Fitting a small helical binder to a bacterial methyltransferase

The site on this target, a bacterial class I SAM-dependent methyltransferase, poses a mixed chemical problem. Exposed leucines offer a greasy surface, while nearby helices and loops present arginines, an aspartate and backbone groups that would otherwise bond with water. A binder has to suit both kinds of surface at once. All structures and binding effects here are predictions from modelled interfaces, not measurements.

Target sequence: MMAERAPNWFDQGGASYLLYRPGYPDDLAAVLAALAPDRRLAVDVGCGNGQFTRHLADHFETVVGVDPSADQIAHAAPDPRIVYRCGPAEALPVADGSASLITAAQAAHWFDLPAFYGEARRVASRGAVIALVSYGVVRLDPGPINDRLARFHDEDIGPYSPPERHMVENGYADMDFPFAPILVPPMAIHREWSARQLLGYVGTWSAVRRARDAGQAQRLADFAAELTALWGDPDQTRAILWPISVRVGRL

Starting binder, 65 residues: MSEVEKLIKEAEELLEEGKEKGDKSAIRHAKEILEGLKENQGDGIAEKYGKDFKEMLEEAEEALK

Backbone model:
Amino acid sequence: MMAERAPNWFDQGGASYLLYRPGYPDDLAAVLAALAPDRRLAVDVGCGNGQFTRHLADHFETVVGVDPSADQIAHAAPDPRIVYRCGPAEALPVADGSASLITAAQAAHWFDLPAFYGEARRVASRGAVIALVSYGVVRLDPGPINDRLARFHDEDIGPYSPPERHMVENGYADMDFPFAPILVPPMAIHREWSARQLLGYVGTWSAVRRARDAGQAQRLADFAAELTALWGDPDQTRAILWPISVRVGRL
Amino acid sequence: MSEVEKLIKEAEELLEEGKEKGDKSAIRHAKEILEGLKENQGDGIAEKYGKDFKEMLEEAEEALK
Repeated sequence: MMAERAPNWFDQGGASYLLYRPGYPDDLAAVLAALAPDRRLAVDVGCGNGQFTRHLADHFETVVGVDPSADQIAHAAPDPRIVYRCGPAEALPVADGSASLITAAQAAHWFDLPAFYGEARRVASRGAVIALVSYGVVRLDPGPINDRLARFHDEDIGPYSPPERHMVENGYADMDFPFAPILVPPMAIHREWSARQLLGYVGTWSAVRRARDAGQAQRLADFAAELTALWGDPDQTRAILWPISVRVGRL
Repeated sequence: MSEVEKLIKEAEELLEEGKEKGDKSAIRHAKEILEGLKENQGDGIAEKYGKDFKEMLEEAEEALK
């Protein structure tokens, strides 16, 4: 009950996703485009509102963004280089042999992989590239704040993490990927964030919402208070990093 | 009102109140909202919401000097 008077970090509806879910660096699309046999057509599968799709559009004549959520697509900013289509990863609304790059950013852990890979092979042109991209668990510099965040993630709310999350956190290492692999340089997402921004981001985690729904509000409030105390000046920004995992292959 | 419009309105209120009361934490919060929208929704936010968005960010930056 002591923590009920703390700011309401974990009660922010959908607006928190807009503010705190980070996007991939611009260079990722450039790296993937350089591997493709041409720049005619890329397909971004699980595109959401098109954040990564727009990065691909800087490098391809046409990009098709595919997502099963009409709501996500409706929020995508219009772009004459991009065609958004509602559909599942397992039945792509894309012509045979047309795509030189197929991407799935922060999405492949939701797919029926054998069916998705069959569709990726169908739409792939000769020598096309497939890339599965995710970002992993947020980190700060080594120290007490990072240790407390890791304990929160692993122990306090670990039981509420869905199984698909483990694939992302493991960098897709255990995911079947039956393509000739291509190595790419290591990349990460970097931000300079205040305590408010970090807690806002943590509030977007499905495990946090599931923990709240399961009656763990006090544990969540305790974490927020302890992290804030460790942070010191809550407006001081600190380096925030997400490692990027990329599985890249030739189709 | 869209979620983006609600966030811009919140940032405007934080900036106005923060400047009136000399509350730099509120001004930083407003700046964080505007920067988060720009970073995650793309530069088109500034075009769609125009001069007010850019002015608020500039005002927040100046007020924190």

At the start, the binder's Leu7, Ile33, Leu37 and Gln41 gather around the target's Leu18 and Leu19, while its Arg28, Glu32 and Glu39 form salt bridges with the target's Asp235, Arg196 and Arg191, respectively. Each trial makes substitutions in the reference, meaning the best binder so far.

Q: In trial 1, are L7W and L37F predicted to raise, lower or preserve binding?

A: They lower it in the prediction, and the reference stays. In the binder's first helix, Leu7 lies against the target's Ala15, Leu18 and Leu19; Trp7 reaches Gln12 but gives up Leu18. In the second helix, Phe37 meets the target's Leu19 just as Leu37 does. The rings may fit this patch less well, though either could be responsible.

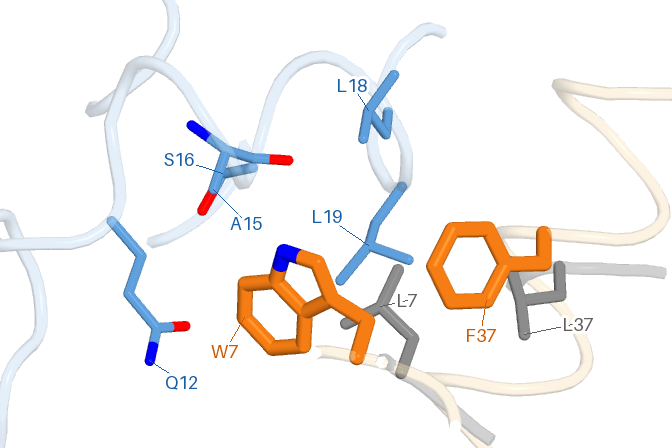
L7W and L37F near the target's Ala15, Leu18 and Leu19, with old side chains gray, new ones orange and target residues blue. Each close-up shows one of several predicted models, with close polar atoms joined by dashes; some don't hold up in repeat predictions, and the text doesn't count them.

Q: If we swap in E32P and G36D for trial 2, is the binder expected to hold on differently?

A: Yes, its predicted hold is far weaker, and both are dropped. The binder's Glu32 normally hydrogen-bonds to the target's Ser194, pairs with Arg196 and rests against Gln197, while the binder's Gly36 just grazes the target's leucines. The variant cannot be placed reliably. Proline can disrupt a helix and aspartate suits greasy surroundings poorly, so both are plausible causes.

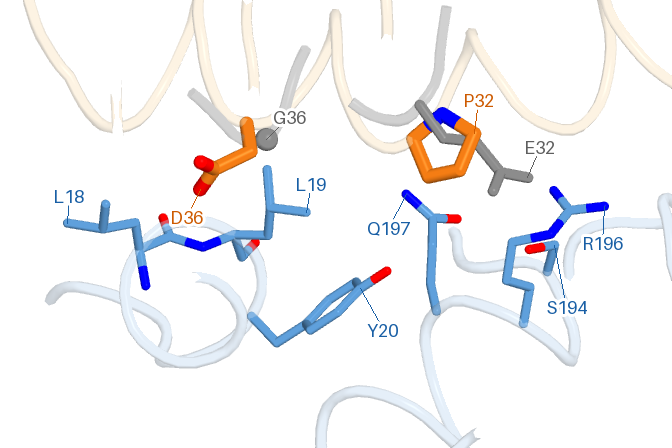
E32P and G36D overlaid on the reference pose, near the target's Leu19, Ser194 and Arg196.

Q: Should E32L, in trial 3, be avoided?

A: Yes, predicted binding drops sharply, with no dependable placement on the target, and the reference keeps Glu32. Leucine is comfortable in helices but can neither hydrogen-bond to the target's Ser194 nor balance the charge of Arg196. This lone substitution suggests that the glutamate's polar tip is what matters.

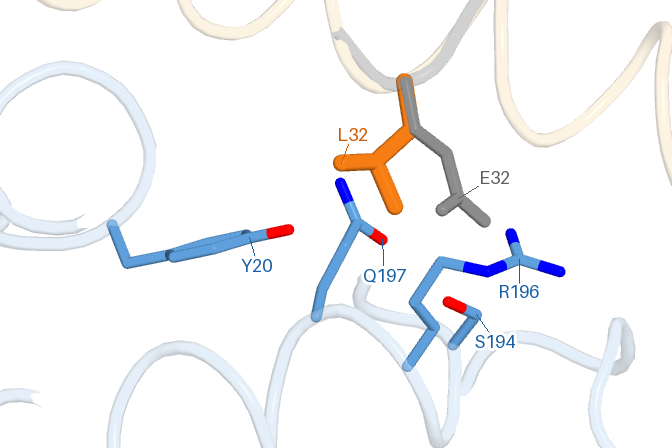
E32L overlaid on the reference pose, beside the target's Ser194, Arg196 and Gln197.

Q: Does N40F, in trial 4, raise, lower or preserve predicted binding?

A: It lowers it and is set aside. Late in the second helix, the binder's Asn40 hydrogen-bonds to the backbone of the target's Leu19, and its own backbone bonds to Gln51. Phe40 touches the target's Leu19, Arg21 and Gly23 but makes neither bond. The added nonpolar contact apparently cannot make up for them.

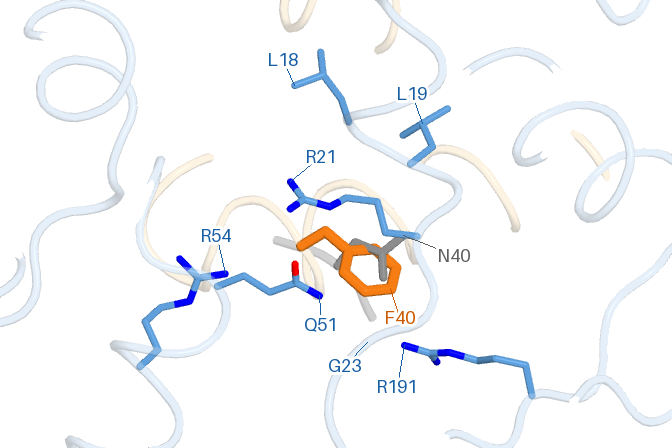
N40F among the target's Leu19, Arg21, Gly23 and Gln51.

Q: With S25L and H29D in trial 5, does the modelled grip change?

A: Yes, it loosens in the model, so neither is kept. Early in the second helix, the binder's Ser25 only skims the target's Arg196 and Asp235, and His29 leans on Arg196. Leu25 now touches the target's Arg5, and Asp29 forms salt bridges with Arg5 and Arg196. However, the binder's Arg28 ends up near the target's Arg196, and that repulsion may offset the new attractions.

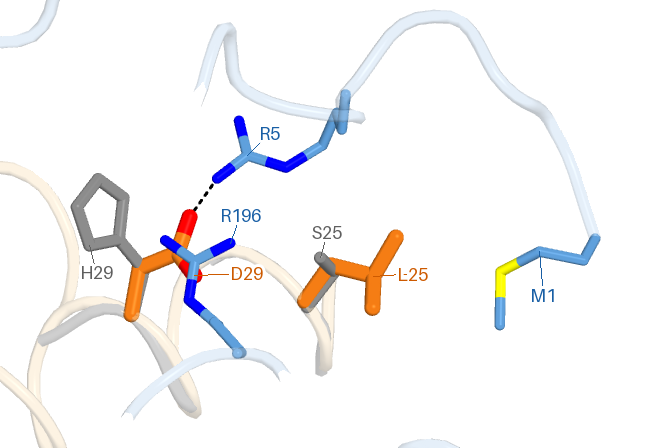
S25L and H29D near the target's Arg5 and Arg196, with the old binder overlaid on the new pose.

Q: Should trial 6's pair, H29Q and Q41W, be avoided?

A: Not necessarily; predicted binding is about the same, and the reference is unchanged. The binder's Gln29 rests on the target's Arg196 as histidine does. Trp41 keeps Gln41's contact with the target's Leu18, adds a hydrogen bond to its backbone and reaches His75. Neighboring hydrogen bonds rearrange too, without a net gain.

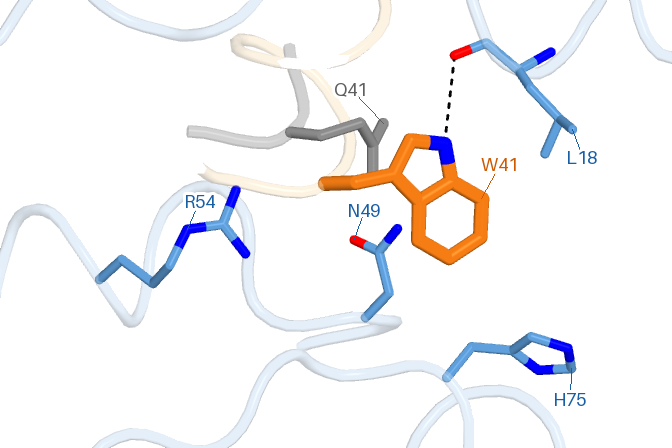
Q41W beside the target's Leu18 and His75.

Q: In trial 7, will M1E and G50S raise, lower or preserve computed binding?

A: They raise it, and this variant becomes the reference. Both positions lie in binder loops and have no lasting contact with the target before or after. The binder's Glu3 newly touches the target's Ala15, but the contacts do not really explain the gain.

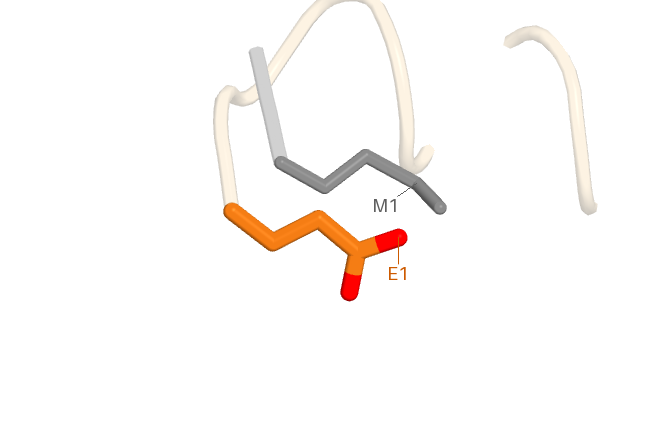
M1E, with no target residue close enough to be drawn.

Q: If trial 8 brings in E32F and Q41I, is the predicted hold any different?

A: Yes, it is much weaker in the prediction, and both are discarded. The variant finds no convincing position on the target. Phenylalanine cannot reproduce Glu32's bonds to the target's Ser194 and Arg196, and isoleucine lacks the amide with which Gln41 now bonds to the target's Leu18 backbone. Given trial 3, losing Glu32 is probably enough to explain the result.

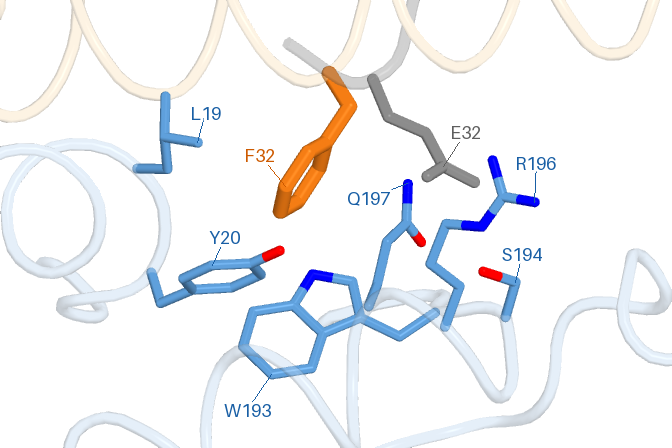
E32F near the target's Ser194, Arg196 and Gln197.

Q: Is there reason to avoid L7F and Q41L in trial 9?

A: No, they boost predicted binding, and both join the reference. The binder's Phe7 covers the target's Ala15, Leu18 and Leu19, as leucine does, perhaps more fully. Leu41 trades the bond to the target's Leu18 for contact with Asn49 and His75. Nearby, the binder's Glu39 gains a bond to the target's Gly23 backbone, and Asn40 switches from the backbone of Leu19 to that of Leu18 and also bonds to Arg54. Neither substitution is tested alone, so the credit belongs to the pair.

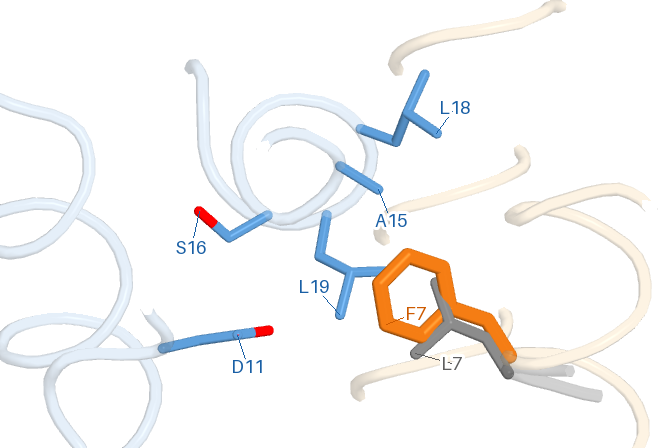
L7F beside the target's Ala15, Leu18 and Leu19.

Q: Is A63L, in trial 10, expected to raise, lower or preserve binding?

A: It roughly preserves predicted binding and is not adopted. Position 63 lies in the binder's fourth helix, where neither side chain engages the target, so the extra bulk presumably has nothing to grip.

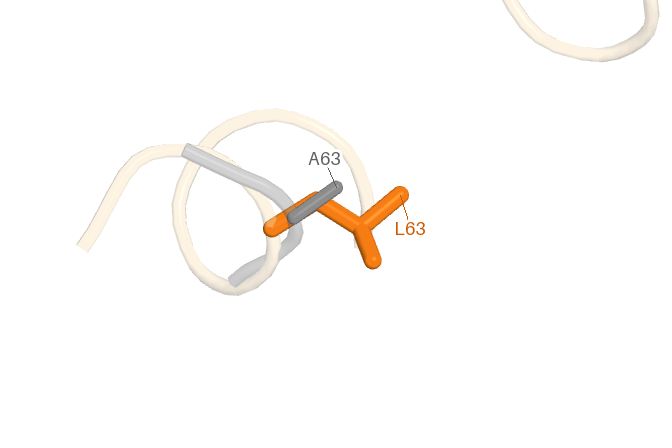
A63L, with no target residue within drawing range.

Q: If we combine S2T with A63L in trial 11, does the binder hold on differently?

A: Not really; the prediction is much as before, and the reference stands. Serine and threonine at the binder's position 2 are similar small polar residues, and neither stays in touch with the target. Leu63 again makes no steady contact.

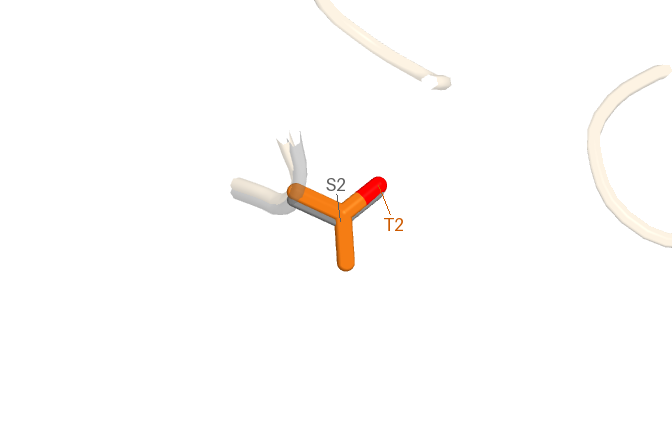
S2T, shown without any nearby target residue.

Q: Should we steer clear of F7V and S50G in trial 12?

A: Yes, predicted binding falls, so Phe7 and Ser50 remain. The binder's Val7 still meets the target's Ala15 and Leu19 but loses Leu18, as Trp7 does in trial 1. Spanning both leucines may therefore matter more than size alone. Restoring glycine at position 50, which makes no regular target contact, could also contribute.

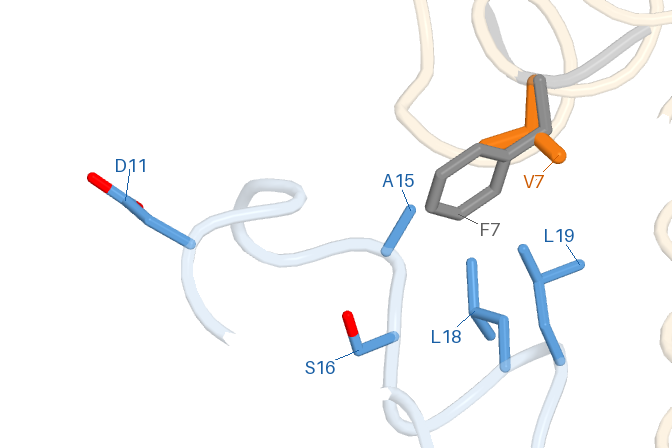
F7V near the target's Ala15, Leu18 and Leu19.

Q: Do H29E and G36I, in trial 13, raise, lower or preserve modelled binding?

A: They lower it greatly and are rejected. No trustworthy arrangement emerges, so we cannot tell whether the binder's Glu29 would pair with the target's Arg196, which His29 touches. Gly36 sits by the target's leucines, where even a greasy side chain may lack room. That would fit trial 2, but position 36 never changes alone.

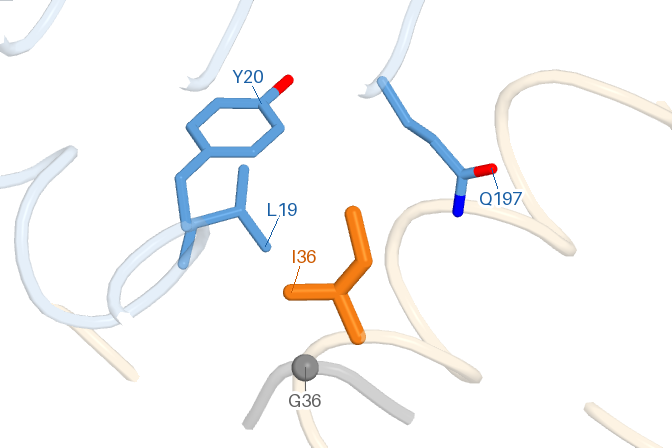
G36I near the target's Leu19, Tyr20 and Gln197.

Q: With S25D and Y49M swapped in for trial 14, does the expected hold change?

A: Yes, the model loses some of its hold, and neither is retained. The binder's Ser25 by now hydrogen-bonds to the target's Asp235. Asp25 gains a salt bridge with Arg196 but brings a negative charge close to Asp235, possibly a poor trade. In the third helix, Met49 loses Tyr49's faint contact with the target's Ala74 and His75. The bond from the binder's Glu39 to the target's Gly23 also disappears.

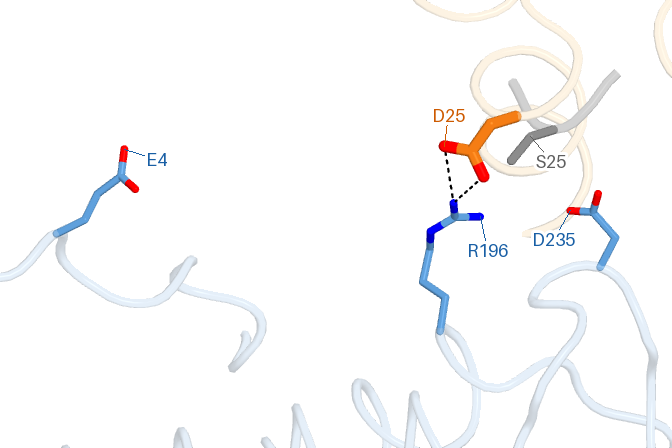
S25D near the target's Arg196 and Asp235.

Q: Should R28Q, in trial 15, be avoided?

A: No, it improves predicted binding and enters the reference. The binder's Arg28 forms a salt bridge with the target's Asp235; Gln28 still lies against that residue but hydrogen-bonds to its backbone. With the target's Arg196 close by, a neutral amide may suit this mixed-charge spot better than another positive charge.

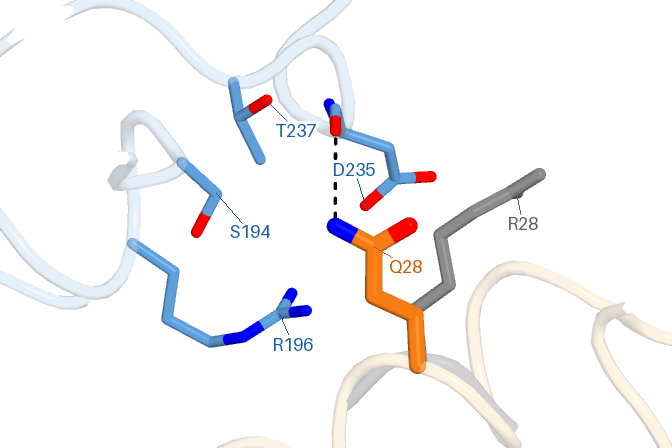
R28Q beside the target's Arg196 and Asp235.

Q: In trial 16, does G42Y raise, lower or preserve predicted binding?

A: It lowers it, so Gly42 stays. This binder loop residue hardly reaches the target's Arg54. Tyr42 contacts Gln51, Arg54 and Ala77 and bonds to the Gln51 backbone, but the binder shifts. Its Glu39 loses the target's Pro22 and Gly23, and its Asn40 loses Asn49. The ring seems to win its contacts at its neighbors' expense.

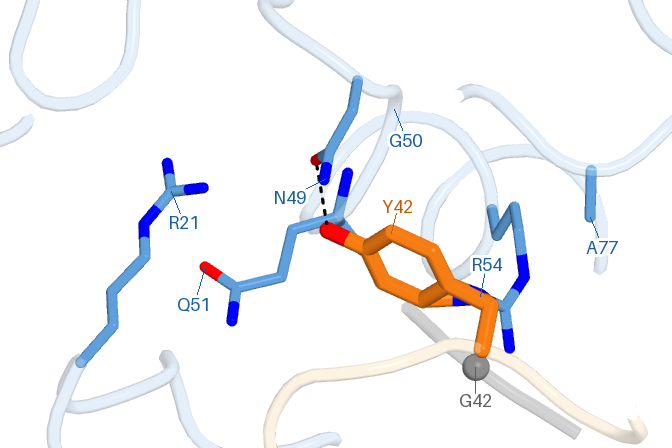
G42Y among the target's Gln51, Arg54 and Ala77.

Q: If trial 17 swaps in E39G and L41W, is the binder predicted to hold on differently?

A: Yes, its predicted hold weakens, and neither is carried forward. The binder's Glu39 touches the target's Pro22, bonds to Gly23 and Arg54 and forms a salt bridge with Arg191; Gly39 manages only a backbone bond to Gln51. Trp41 keeps the target's His75 and adds Leu18 but loses Leu41's backbone bond to Arg54. Since Trp41 is tolerated in trial 6's pair, removing the glutamate is the likelier cause.

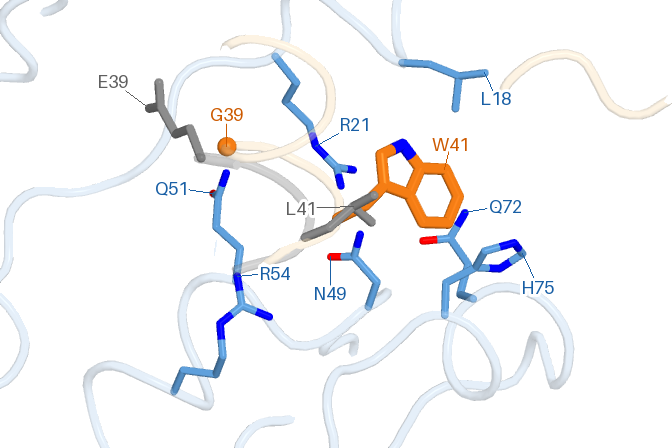
E39G and L41W near the target's Leu18, Gln51, Arg54 and His75.

The best design overall comes from trial 15 and carries M1E, L7F, R28Q, Q41L and G50S. Its interface is modelled with confidence, and its predicted binding is far better than the starting binder's.

Final binder: ESEVEKFIKEAEELLEEGKEKGDKSAIQHAKEILEGLKENLGDGIAEKYSKDFKEMLEEAEEALK

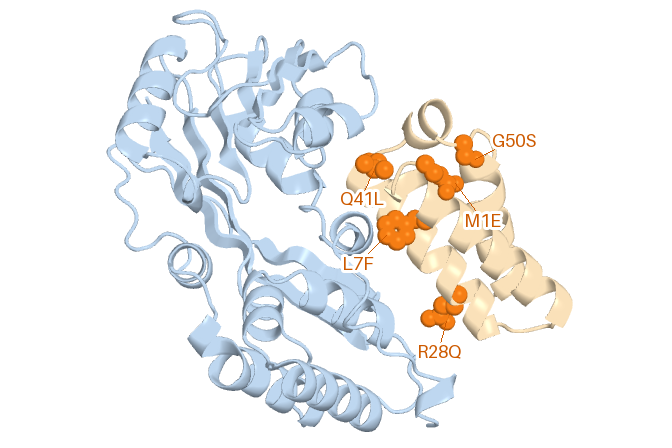
The final complex, with the target pale blue, the binder pale orange and side chains that differ from the start as orange spheres.

For this target, the predictions favor a nonpolar cluster flanked by well-placed polar groups. The binder's Phe7, Ile33 and Leu37 together cover the target's Ala15, Leu18 and Leu19, and Leu41 meets His75. Glutamate at binder position 32 is the clearest requirement, serving the target's Ser194 and Arg196. Glu39 pairs with the target's Arg191, Asn40 bonds to its backbone, and neutral polar side chains at binder positions 25 and 28 suit the target's Asp235.

The predictions argue against nonpolar replacements for the binder's Glu32 or Asn40 and against a bulky ring at position 42. Less certainly, because these changes come in pairs, they discourage removing Glu39, enlarging Gly36, placing acids at 25 or 29, and using a side chain at 7 that misses the target's Leu18. A new contact deserves to be weighed against the ones it displaces.